Edits to a minibinder against a recombinase domain protein

The target was a resolvase/invertase-type recombinase catalytic domain-containing protein from Erysipelotrichaceae.

Target sequence: MKKFFVKRFLTVRFRKERKSFLKEERVVENQSRAWIHCRVSTESNRYLLHYQEKRLMSYCESENLKVVGVTKEVGLGKGPREYYISTIATIIRRKEIDYLVLYDWTRLLIFKDLYMEFKLFCEMYGVEIIDLSEI

Starting binder sequence: QEKELSKEEVLEKAYEAAKSNGYSIKKIILVEDEVIIELEDGSVLIVFLYIDEDGNVDPFIVHYYDPSLLQ

In silico complex, binder last:
């Protein structure tokens, strides 16, 4: 149990407990679904996460994309910390989104080769990465 | 070197992380090894606490605008 609170996977939870905590109706989806990921490198810049989120939400609205969720990270983007990749990868593997939307690609990973590997993974599951800096 | 946190410390640090990101918390619960936070607007946070390479507690927040994905 000593790793219980320190190293956790974003994994499937038994839905029974979540369902009793959260009152939800399933929505029928015909709209493309987007996930947003934001990152800043230091705690002093945490306020910029909201700015990134706002910019990306505005883009998704203009493109008629339903934003289903957001991940926000304070970290150097050096790559494979298990929880960053595991969390986003789990969402992608569930095939519940169509786009991963980034302010720029370095918000996900600062090393291009790792980013390109993750991009190929996304494409395997029908997820396209949108990099706003390229638009 | 891994760091161990009590359930109370996990809840406190997750609450602080959510507040520092500007979220308006309605209720908070620890379920197994994750913190679930219901926000005032009905959306949900899942908060994970990791140890970074410098040994600091590193909160990672997942915000579900559509909590139906948690079913």
């Amino acid at each position: 149990m000593k790793k219980f609170f320190v190293k956790r996977f974003l994994t499937v939870r038994f839905r029974k407990e979540r369902k009793s905590f959260l009152k939800e109706e399933r929505v029928v989806e015909n709209q493309s679904r987007a996930w947003i990921h934001c990152r800043v490198s230091t705690e002093s810049n945490r306020y910029l996460l909201h700015y990134q989120e706002k910019r990306l939400m505005s883009y998704c609205e203009s493109e008629n994309l339903k934003v289903v969720g957001v991940t926000k990270e304070v970290g150097l983007g050096k790559g494979p910390r298990e929880y960053y990749i595991s969390t986003i990868a789990t969402i992608i593997r569930r095939k519940e989104i169509d786009y991963l939307v980034l302010y720029d690609w370095t918000r996900l990973l600062i090393f291009k080769d790792l980013y390109m590997e993750f991009k190929l993974f996304c494409e395997m599951y029908g997820v396209e990465i949108i990099d706003l800096s390229e638009i | 070197q891994e760091k161990e946190l009590s359930k109370e410390e996990v809840l406190e640090k997750a609450y602080e992380a959510a507040k520092s990101n500007g979220y308006s918390i309605k209720k908070i619960i620890l379920v197994e090894d994750e913190v679930i936070i219901e926000l005032e607007d009905g959306s949900v946070l899942i908060v994970f606490l990791y140890i970074d390479e410098d040994g600091n507690v590193d909160p990672f927040i997942v915000h579900y605008y559509d909590p139906s994905l948690l079913q």

All structures, and every gain, loss or lack of change in binding described here, were computed rather than measured.

Engagement of the target by the glutamate 38 to arginine mutant was predicted to remain about the same. Both side chains, on the binder's second strand, only grazed target Phe21, and arginine also brushed target Leu22, so the charge reversal seemed to matter little. The pose shifted and binder Phe60 left target Tyr83. The starting design remained the running best.

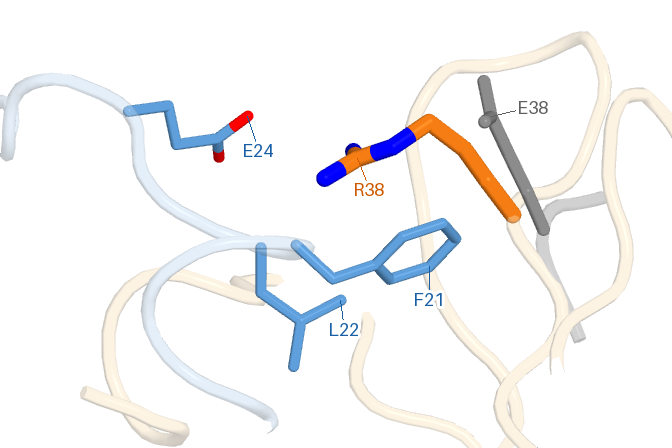
Glutamate 38 to arginine, with the old side chain in gray, the new one in orange and target Phe21, Leu22 and Glu24 in blue. The close-ups each come from a single predicted structure, whose polar contacts are dashed; some don't hold up in repeat predictions, and the text doesn't count them.

The aspartate 33 to glutamate mutant, modelled with the target, was seemingly no different as a binder. Although the pose moved, neither acid made a lasting target contact from this loop, and the edit was not kept.

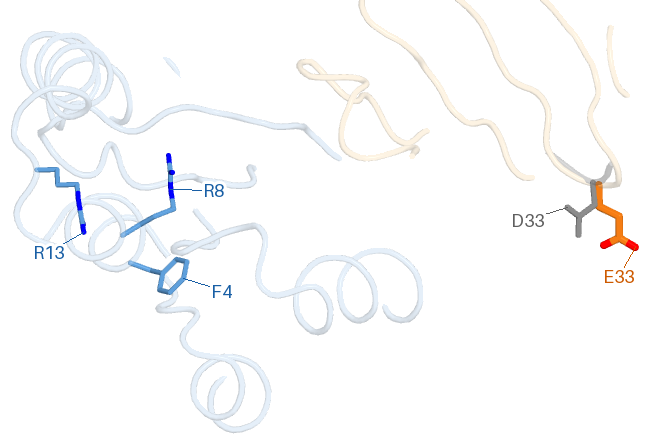
Aspartate 33 to glutamate, with target Phe4, Arg8 and Arg13.

Changing histidine 63 to phenylalanine reduced predicted engagement relative to the running best. On the fourth strand, histidine had packed against target Val70 and shared a backbone hydrogen bond with it. The mutant could not be placed reliably and was dropped. The site may suit a smaller, polar ring better than a purely hydrophobic one.

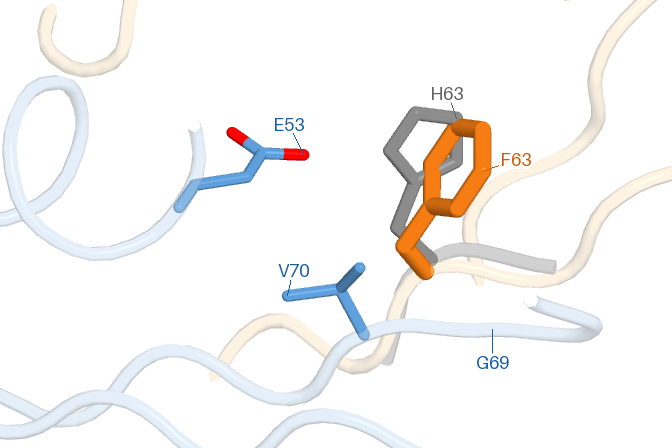
Histidine 63 to phenylalanine, overlaid on the earlier pose, with target Glu53, Gly69 and Val70.

The binder with glutamate 4 changed to glycine was expected to bind about as avidly as the running best. This loop position had no stable target contact before or after. In a shifted pose, binder Ile36 met target Phe14 and binder Tyr50 hydrogen bonded to the backbone of target Tyr83, without net benefit. The edit was left out.

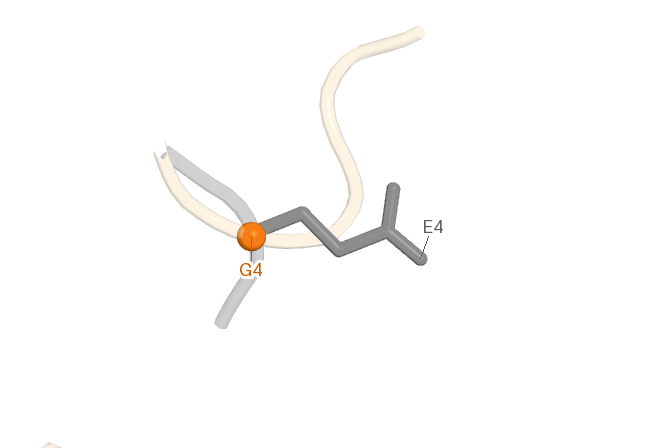
Glutamate 4 to glycine, with the old binder overlaid on the new pose and no target residue near enough to draw.

Predicted engagement by the proline 67 to leucine mutant intensified. Proline, in the binder's C-terminal loop, had made no lasting contact, and leucine only brushed target Glu24. The pose moved and binder Tyr65 lost its hydrogen bond to target Glu53, so the contacts did not explain the gain. Removing proline's backbone constraint may have let the loop settle differently. This mutant became the running best.

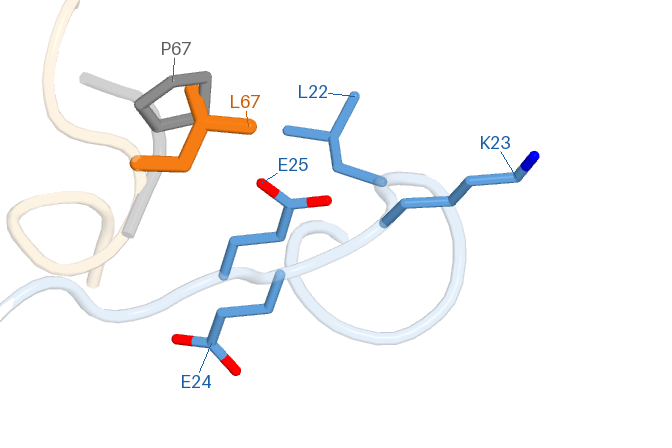
Proline 67 to leucine, with target Leu22, Lys23, Glu24 and Glu25.

The mutant combining alanine 17 to phenylalanine, proline 59 to glycine and phenylalanine 60 to methionine was modelled as a far weaker binder. Binder Ala17, in the first helix, had lacked a steady contact. On the fourth strand, Pro59 had shared a backbone hydrogen bond with target Val74, and Phe60 had rested on target Thr71, Lys72 and Glu73. No dependable pose emerged, and the set was discarded. Flexible glycine might have loosened the strand pairing, but its effect was not isolated.

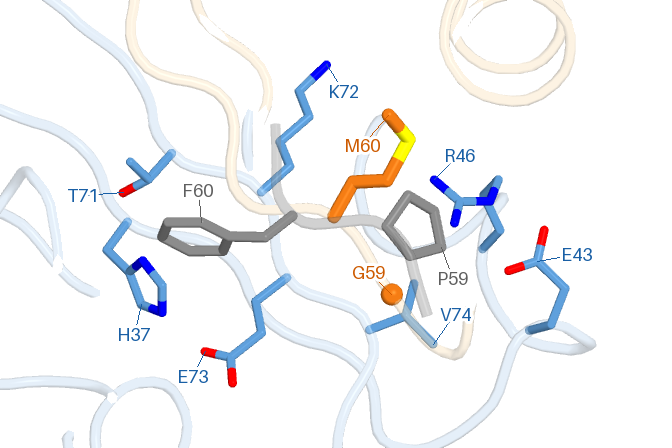
Phenylalanine 60 to methionine and proline 59 to glycine, overlaid on the earlier pose, with target residues including Thr71 through Val74.

Together, isoleucine 36 to glutamate, phenylalanine 60 to glutamate and leucine 69 to valine reduced computed engagement. Binder Ile36, on the second strand, had packed against target Phe14, Arg18 and Phe21, and binder Phe60 against target Thr71 through Glu73. Binder Leu69, in the terminal loop, had lain against target Trp35, Val68, Ile91 and Glu96, with a backbone hydrogen bond to target Arg94. All these contacts disappeared as the pose shifted, as did some packing by binder Val62, His63 and Tyr65. Carboxylates are costly to bury and valine has less reach than leucine, so any of the edits could have contributed. None was kept.

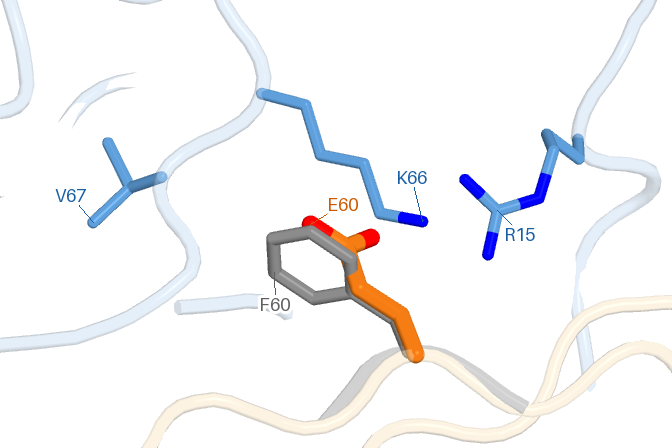
Phenylalanine 60 to glutamate, with the old binder overlaid on the new pose and target Arg15, Lys66 and Val67.

The binder with glutamate 34 to isoleucine, tyrosine 64 to arginine and tyrosine 65 to threonine was expected to bind far less avidly than the running best. Binder Glu34 had only skimmed target Phe9, Leu10 and Phe14. At the end of the fourth strand, however, Tyr64 had rested on target Trp35, and the adjoining Tyr65 on target Met57, Val67 and Val68. The mutant had no reliable pose, plausibly because these hydrophobic surfaces lost their aromatic partners, and it was dropped.

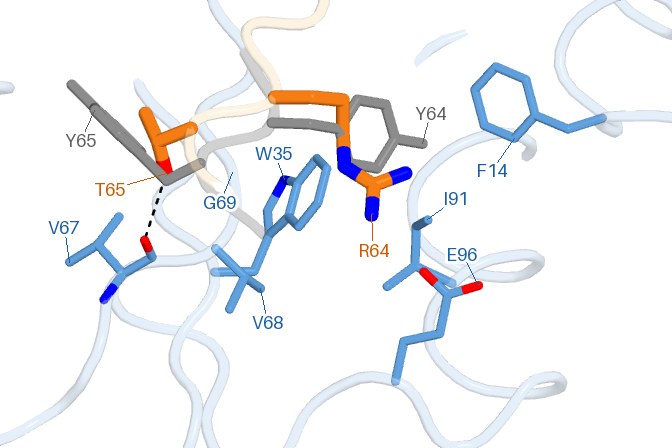
Tyrosine 65 to threonine and tyrosine 64 to arginine, with target residues including Trp35, Val67 and Val68.

Predicted engagement intensified with alanine 17 to phenylalanine, asparagine 21 to aspartate and phenylalanine 60 to methionine. In the binder's helix, Phe17 gained packing against target Arg46, and Asp21 formed a salt bridge with that arginine where neutral asparagine had only packed. The flexible Met60 of the binder kept target Thr71 and Glu73 and traded Lys72 for Tyr83 and Tyr84. These gains apparently outweighed binder Asp58 approaching the like-charged target Glu43 and binder His63 losing its packing on target Val70. The mutant became the running best, with no single edit demonstrably responsible. Its contrast with the earlier Phe17 and Met60 mutant suggested that glycine at binder position 59 had hurt, that Asp21 helped, or both.

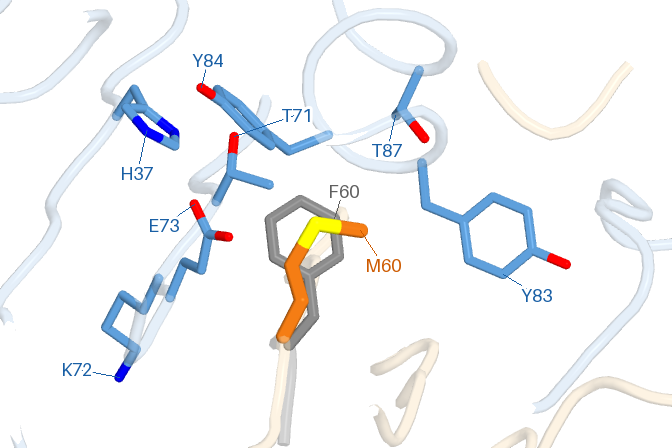
Phenylalanine 60 to methionine, with target residues including Thr71, Glu73, Tyr83 and Tyr84.

The tyrosine 23 to phenylalanine mutant, modelled with the target, was seemingly a far weaker binder. This loop tyrosine had hydrogen bonded to target Lys72, and the mutant could not be placed with confidence. Because the edit removed only a hydroxyl group, that bond was probably an important anchor. Tyrosine was retained.

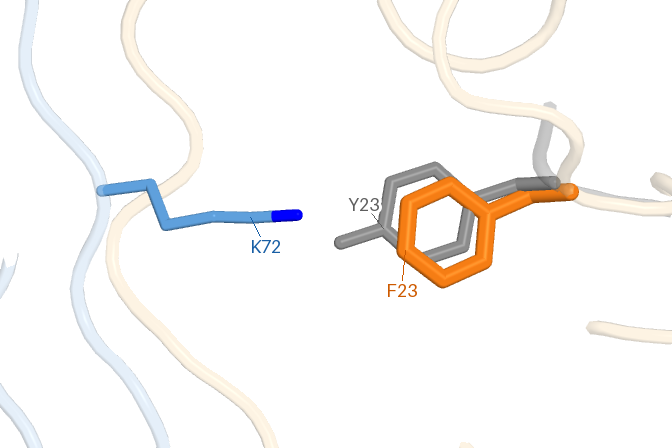
Tyrosine 23 to phenylalanine, overlaid on the earlier pose, with target Lys72.

The joint effect of valine 31 to methionine, isoleucine 61 to glutamate and leucine 70 to phenylalanine was a large reduction in predicted engagement. Binder Val31 and Leu70 had made no persistent target contact, whereas binder Ile61 had paired through its backbone with target Lys72. Glutamate favors strands less than isoleucine and may have unsettled that pairing, but without a trustworthy pose the cause stayed open. The edits were discarded.

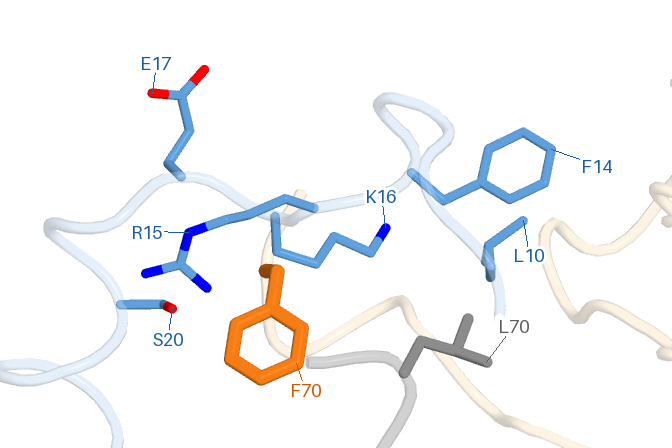
Leucine 70 to phenylalanine, overlaid on the earlier pose, with target residues including Leu10, Phe14 and Arg15.

The binder with glutamate 34 to leucine, valine 44 to threonine and phenylalanine 48 to glutamate was expected to bind far less avidly. Binder Glu34 had touched target Arg8 and hydrogen bonded to the backbone of target Leu10. On the third strand, Val44 had lacked a steady contact and Phe48 had lain against target Tyr83. No credible pose remained, and the mutant was dropped. Besides removing contacts, making this strand more polar could have weakened the binder's own core.

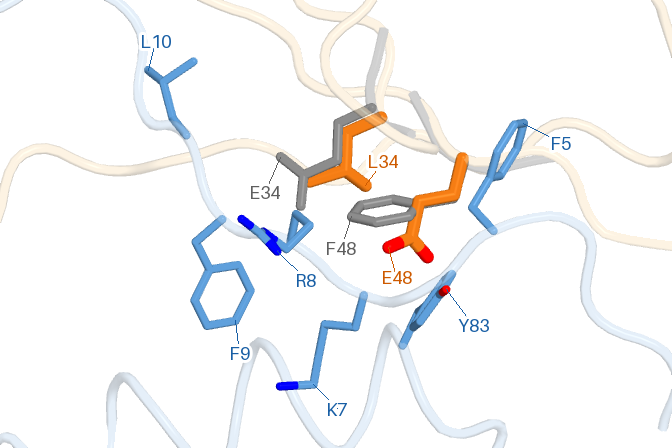
Phenylalanine 48 to glutamate and glutamate 34 to leucine, overlaid on the earlier pose, with target residues including Arg8, Leu10 and Tyr83.

Computed engagement waned sharply with valine 44 to isoleucine, aspartate 66 to arginine and leucine 69 to glutamine. Binder Val44 had no steady target partner. In the terminal loop, Asp66 had packed and paired its backbone with target Val68, and Leu69 had covered target Trp35, Val68 and Glu96. The mutant gave no reliable pose and was set aside. The charge reversal, or a polar amide on this largely hydrophobic patch, might have been responsible.

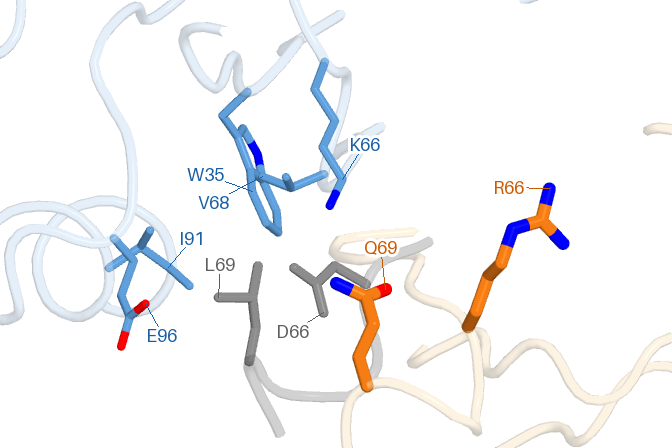
Leucine 69 to glutamine and aspartate 66 to arginine, overlaid on the earlier pose, with target Trp35, Lys66, Val68, Ile91 and Glu96.

The aspartate 66 to tryptophan mutant was modelled as a weaker binder. Tryptophan still packed against target Val68 and also reached target Glu24, but the backbone hydrogen bond moved from Val68 to target Glu25. Binder Tyr23 gained packing on target Lys72 in the shifted pose. The added packing apparently did not make up for the altered backbone pairing, and aspartate stayed.

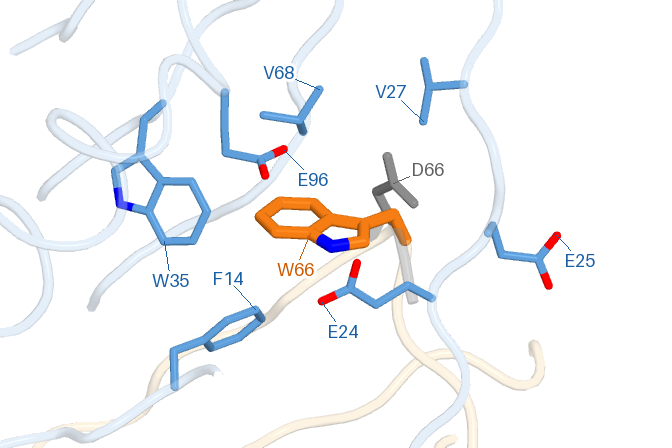
Aspartate 66 to tryptophan, with the old binder overlaid on the new pose and target residues including Glu24, Glu25 and Val68.

Changing leucine 67 to isoleucine left predicted engagement comparable to the running best. Leucine had no lasting contact in that design, while isoleucine met target Arg18 as the pose moved. This loop seemed to accept either isomer, and leucine was kept.

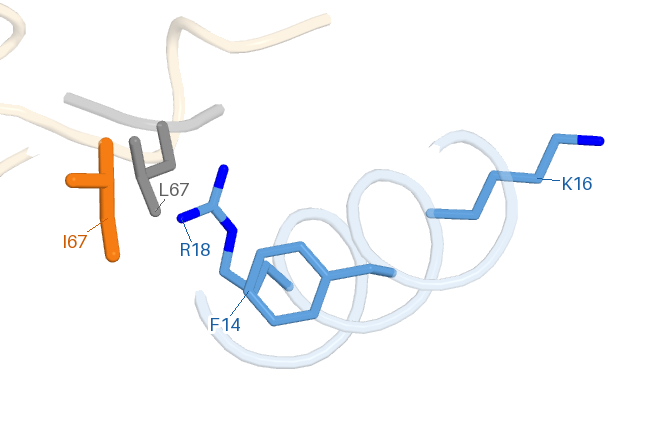
Leucine 67 to isoleucine, with target Phe14, Lys16 and Arg18.

The binder with glutamate 32 to proline, glutamate 34 to lysine and isoleucine 61 to valine was expected to bind less avidly. Loop position 32 had no steady contact either way, binder Lys34 lost the contacts with target Arg8 and Leu10, and binder Val61 preserved the backbone bond to target Lys72. As the pose shifted, binder Asp21 gained a salt bridge to that lysine, but binder Met60 left target Thr71. A positive charge near target Arg8 may have been unfavorable, although this was not tested alone. The edits were dropped.

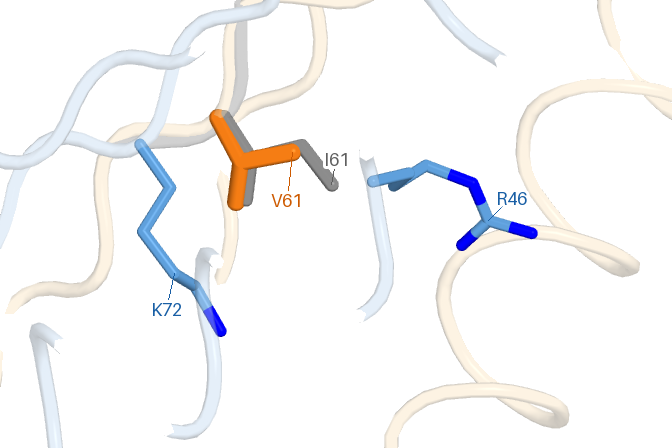
Isoleucine 61 to valine, with target Arg46 and Lys72.

Predicted engagement by the glutamine 71 to tyrosine mutant persisted essentially unchanged. The binder's last residue went from grazing target Arg94 to making a backbone hydrogen bond with it and packing against target Arg15. In the shifted pose, binder Val31 gained target Leu10 while binder Phe48 lost target Tyr83. These changes may have offset each other, and the edit was not kept.

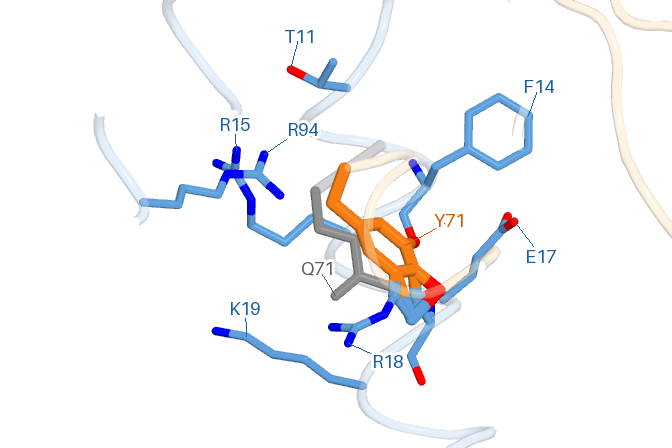
Glutamine 71 to tyrosine, with target residues including Arg15 and Arg94.

The mutant combining glutamate 2 to glutamine, phenylalanine 48 to tryptophan and proline 59 to arginine was modelled as a far weaker binder. Binder Glu2 had made no stable contact, but binder Phe48 had met target Tyr83, and binder Pro59 had both packed and hydrogen bonded with target Val74. The mutant could not be placed reliably and was discarded. Both mutants replacing Pro59 had now fared badly, hinting that its rigid ring mattered, though tryptophan's bulk could also have interfered.

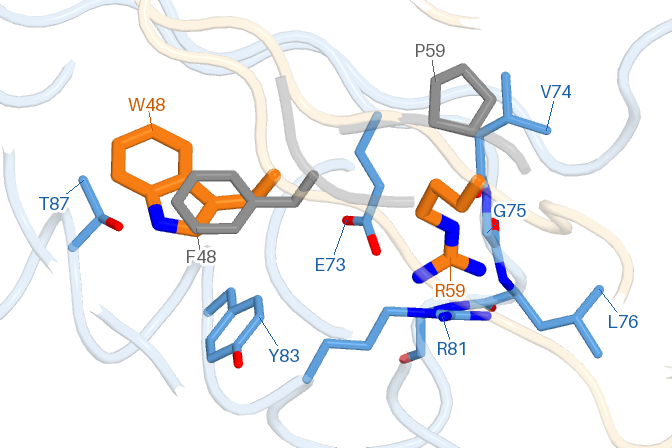
Proline 59 to arginine and phenylalanine 48 to tryptophan, overlaid on the earlier pose, with target residues including Val74 and Tyr83.

Changing valine 62 to asparagine improved predicted engagement relative to the running best. On the fourth strand, valine had packed against target Trp35 and Thr87, whereas asparagine, in a shifted pose, hydrogen bonded to target Thr71. An amide can both donate and accept hydrogen bonds, which plausibly suited a site beside threonine. This mutant became the running best.

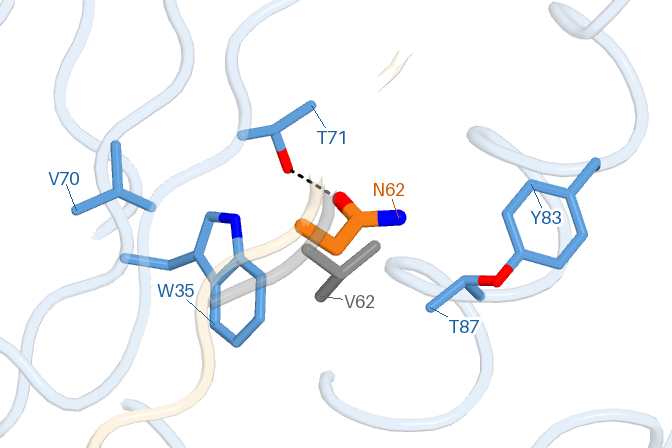
Valine 62 to asparagine, with target Trp35, Val70, Thr71, Tyr83 and Thr87.

That mutant was the best design overall and was predicted to bind far better than the start. It carried alanine 17 to phenylalanine, asparagine 21 to aspartate, phenylalanine 60 to methionine, valine 62 to asparagine and proline 67 to leucine.

Final binder sequence: QEKELSKEEVLEKAYEFAKSDGYSIKKIILVEDEVIIELEDGSVLIVFLYIDEDGNVDPMINHYYDLSLLQ

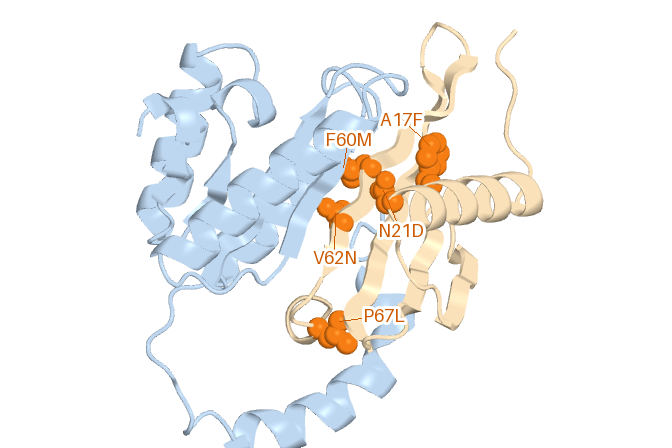
The final complex, with the target in pale blue, the binder in pale orange and side chains that differ from the start as orange spheres.

Overall, the predictions favored a binder whose fourth strand and following loop paired with the target backbone, joining binder Pro59, Ile61 and His63 to target Val74, Lys72 and Val70, and binder Tyr65 and Asp66 to target Val68. Along this stretch, single edits favored a small hydrogen-bonding side chain at 62, histidine over phenylalanine at 63, aspartate over tryptophan at 66 and an aliphatic residue over proline at 67. Hydrophobic side chains flanked the pairing, with binder Met60 on target Tyr83 and Tyr84, Phe48 and Tyr50 on target Pro80, Tyr64 and Leu69 on target Trp35, and Tyr65 on target Met57, Val67 and Val68. Support for these came only from modelled contacts and combined edits.

At the target's basic Arg46 and Lys72, the predictions favored a tyrosine with its hydroxyl at binder position 23 and, as part of a combined edit, an acid at 21 and an aromatic ring at 17. In the final model, binder Asp21 formed salt bridges with both basic residues, and binder Ser20 hydrogen bonded to the arginine. Single edits at binder positions 4, 33, 38 and 71 made little difference. The predictions argued against removing the Tyr23 hydroxyl or diverting the backbone pairing and, less certainly, against replacing Pro59 or putting charged or polar residues in place of the hydrophobic ones along the interface.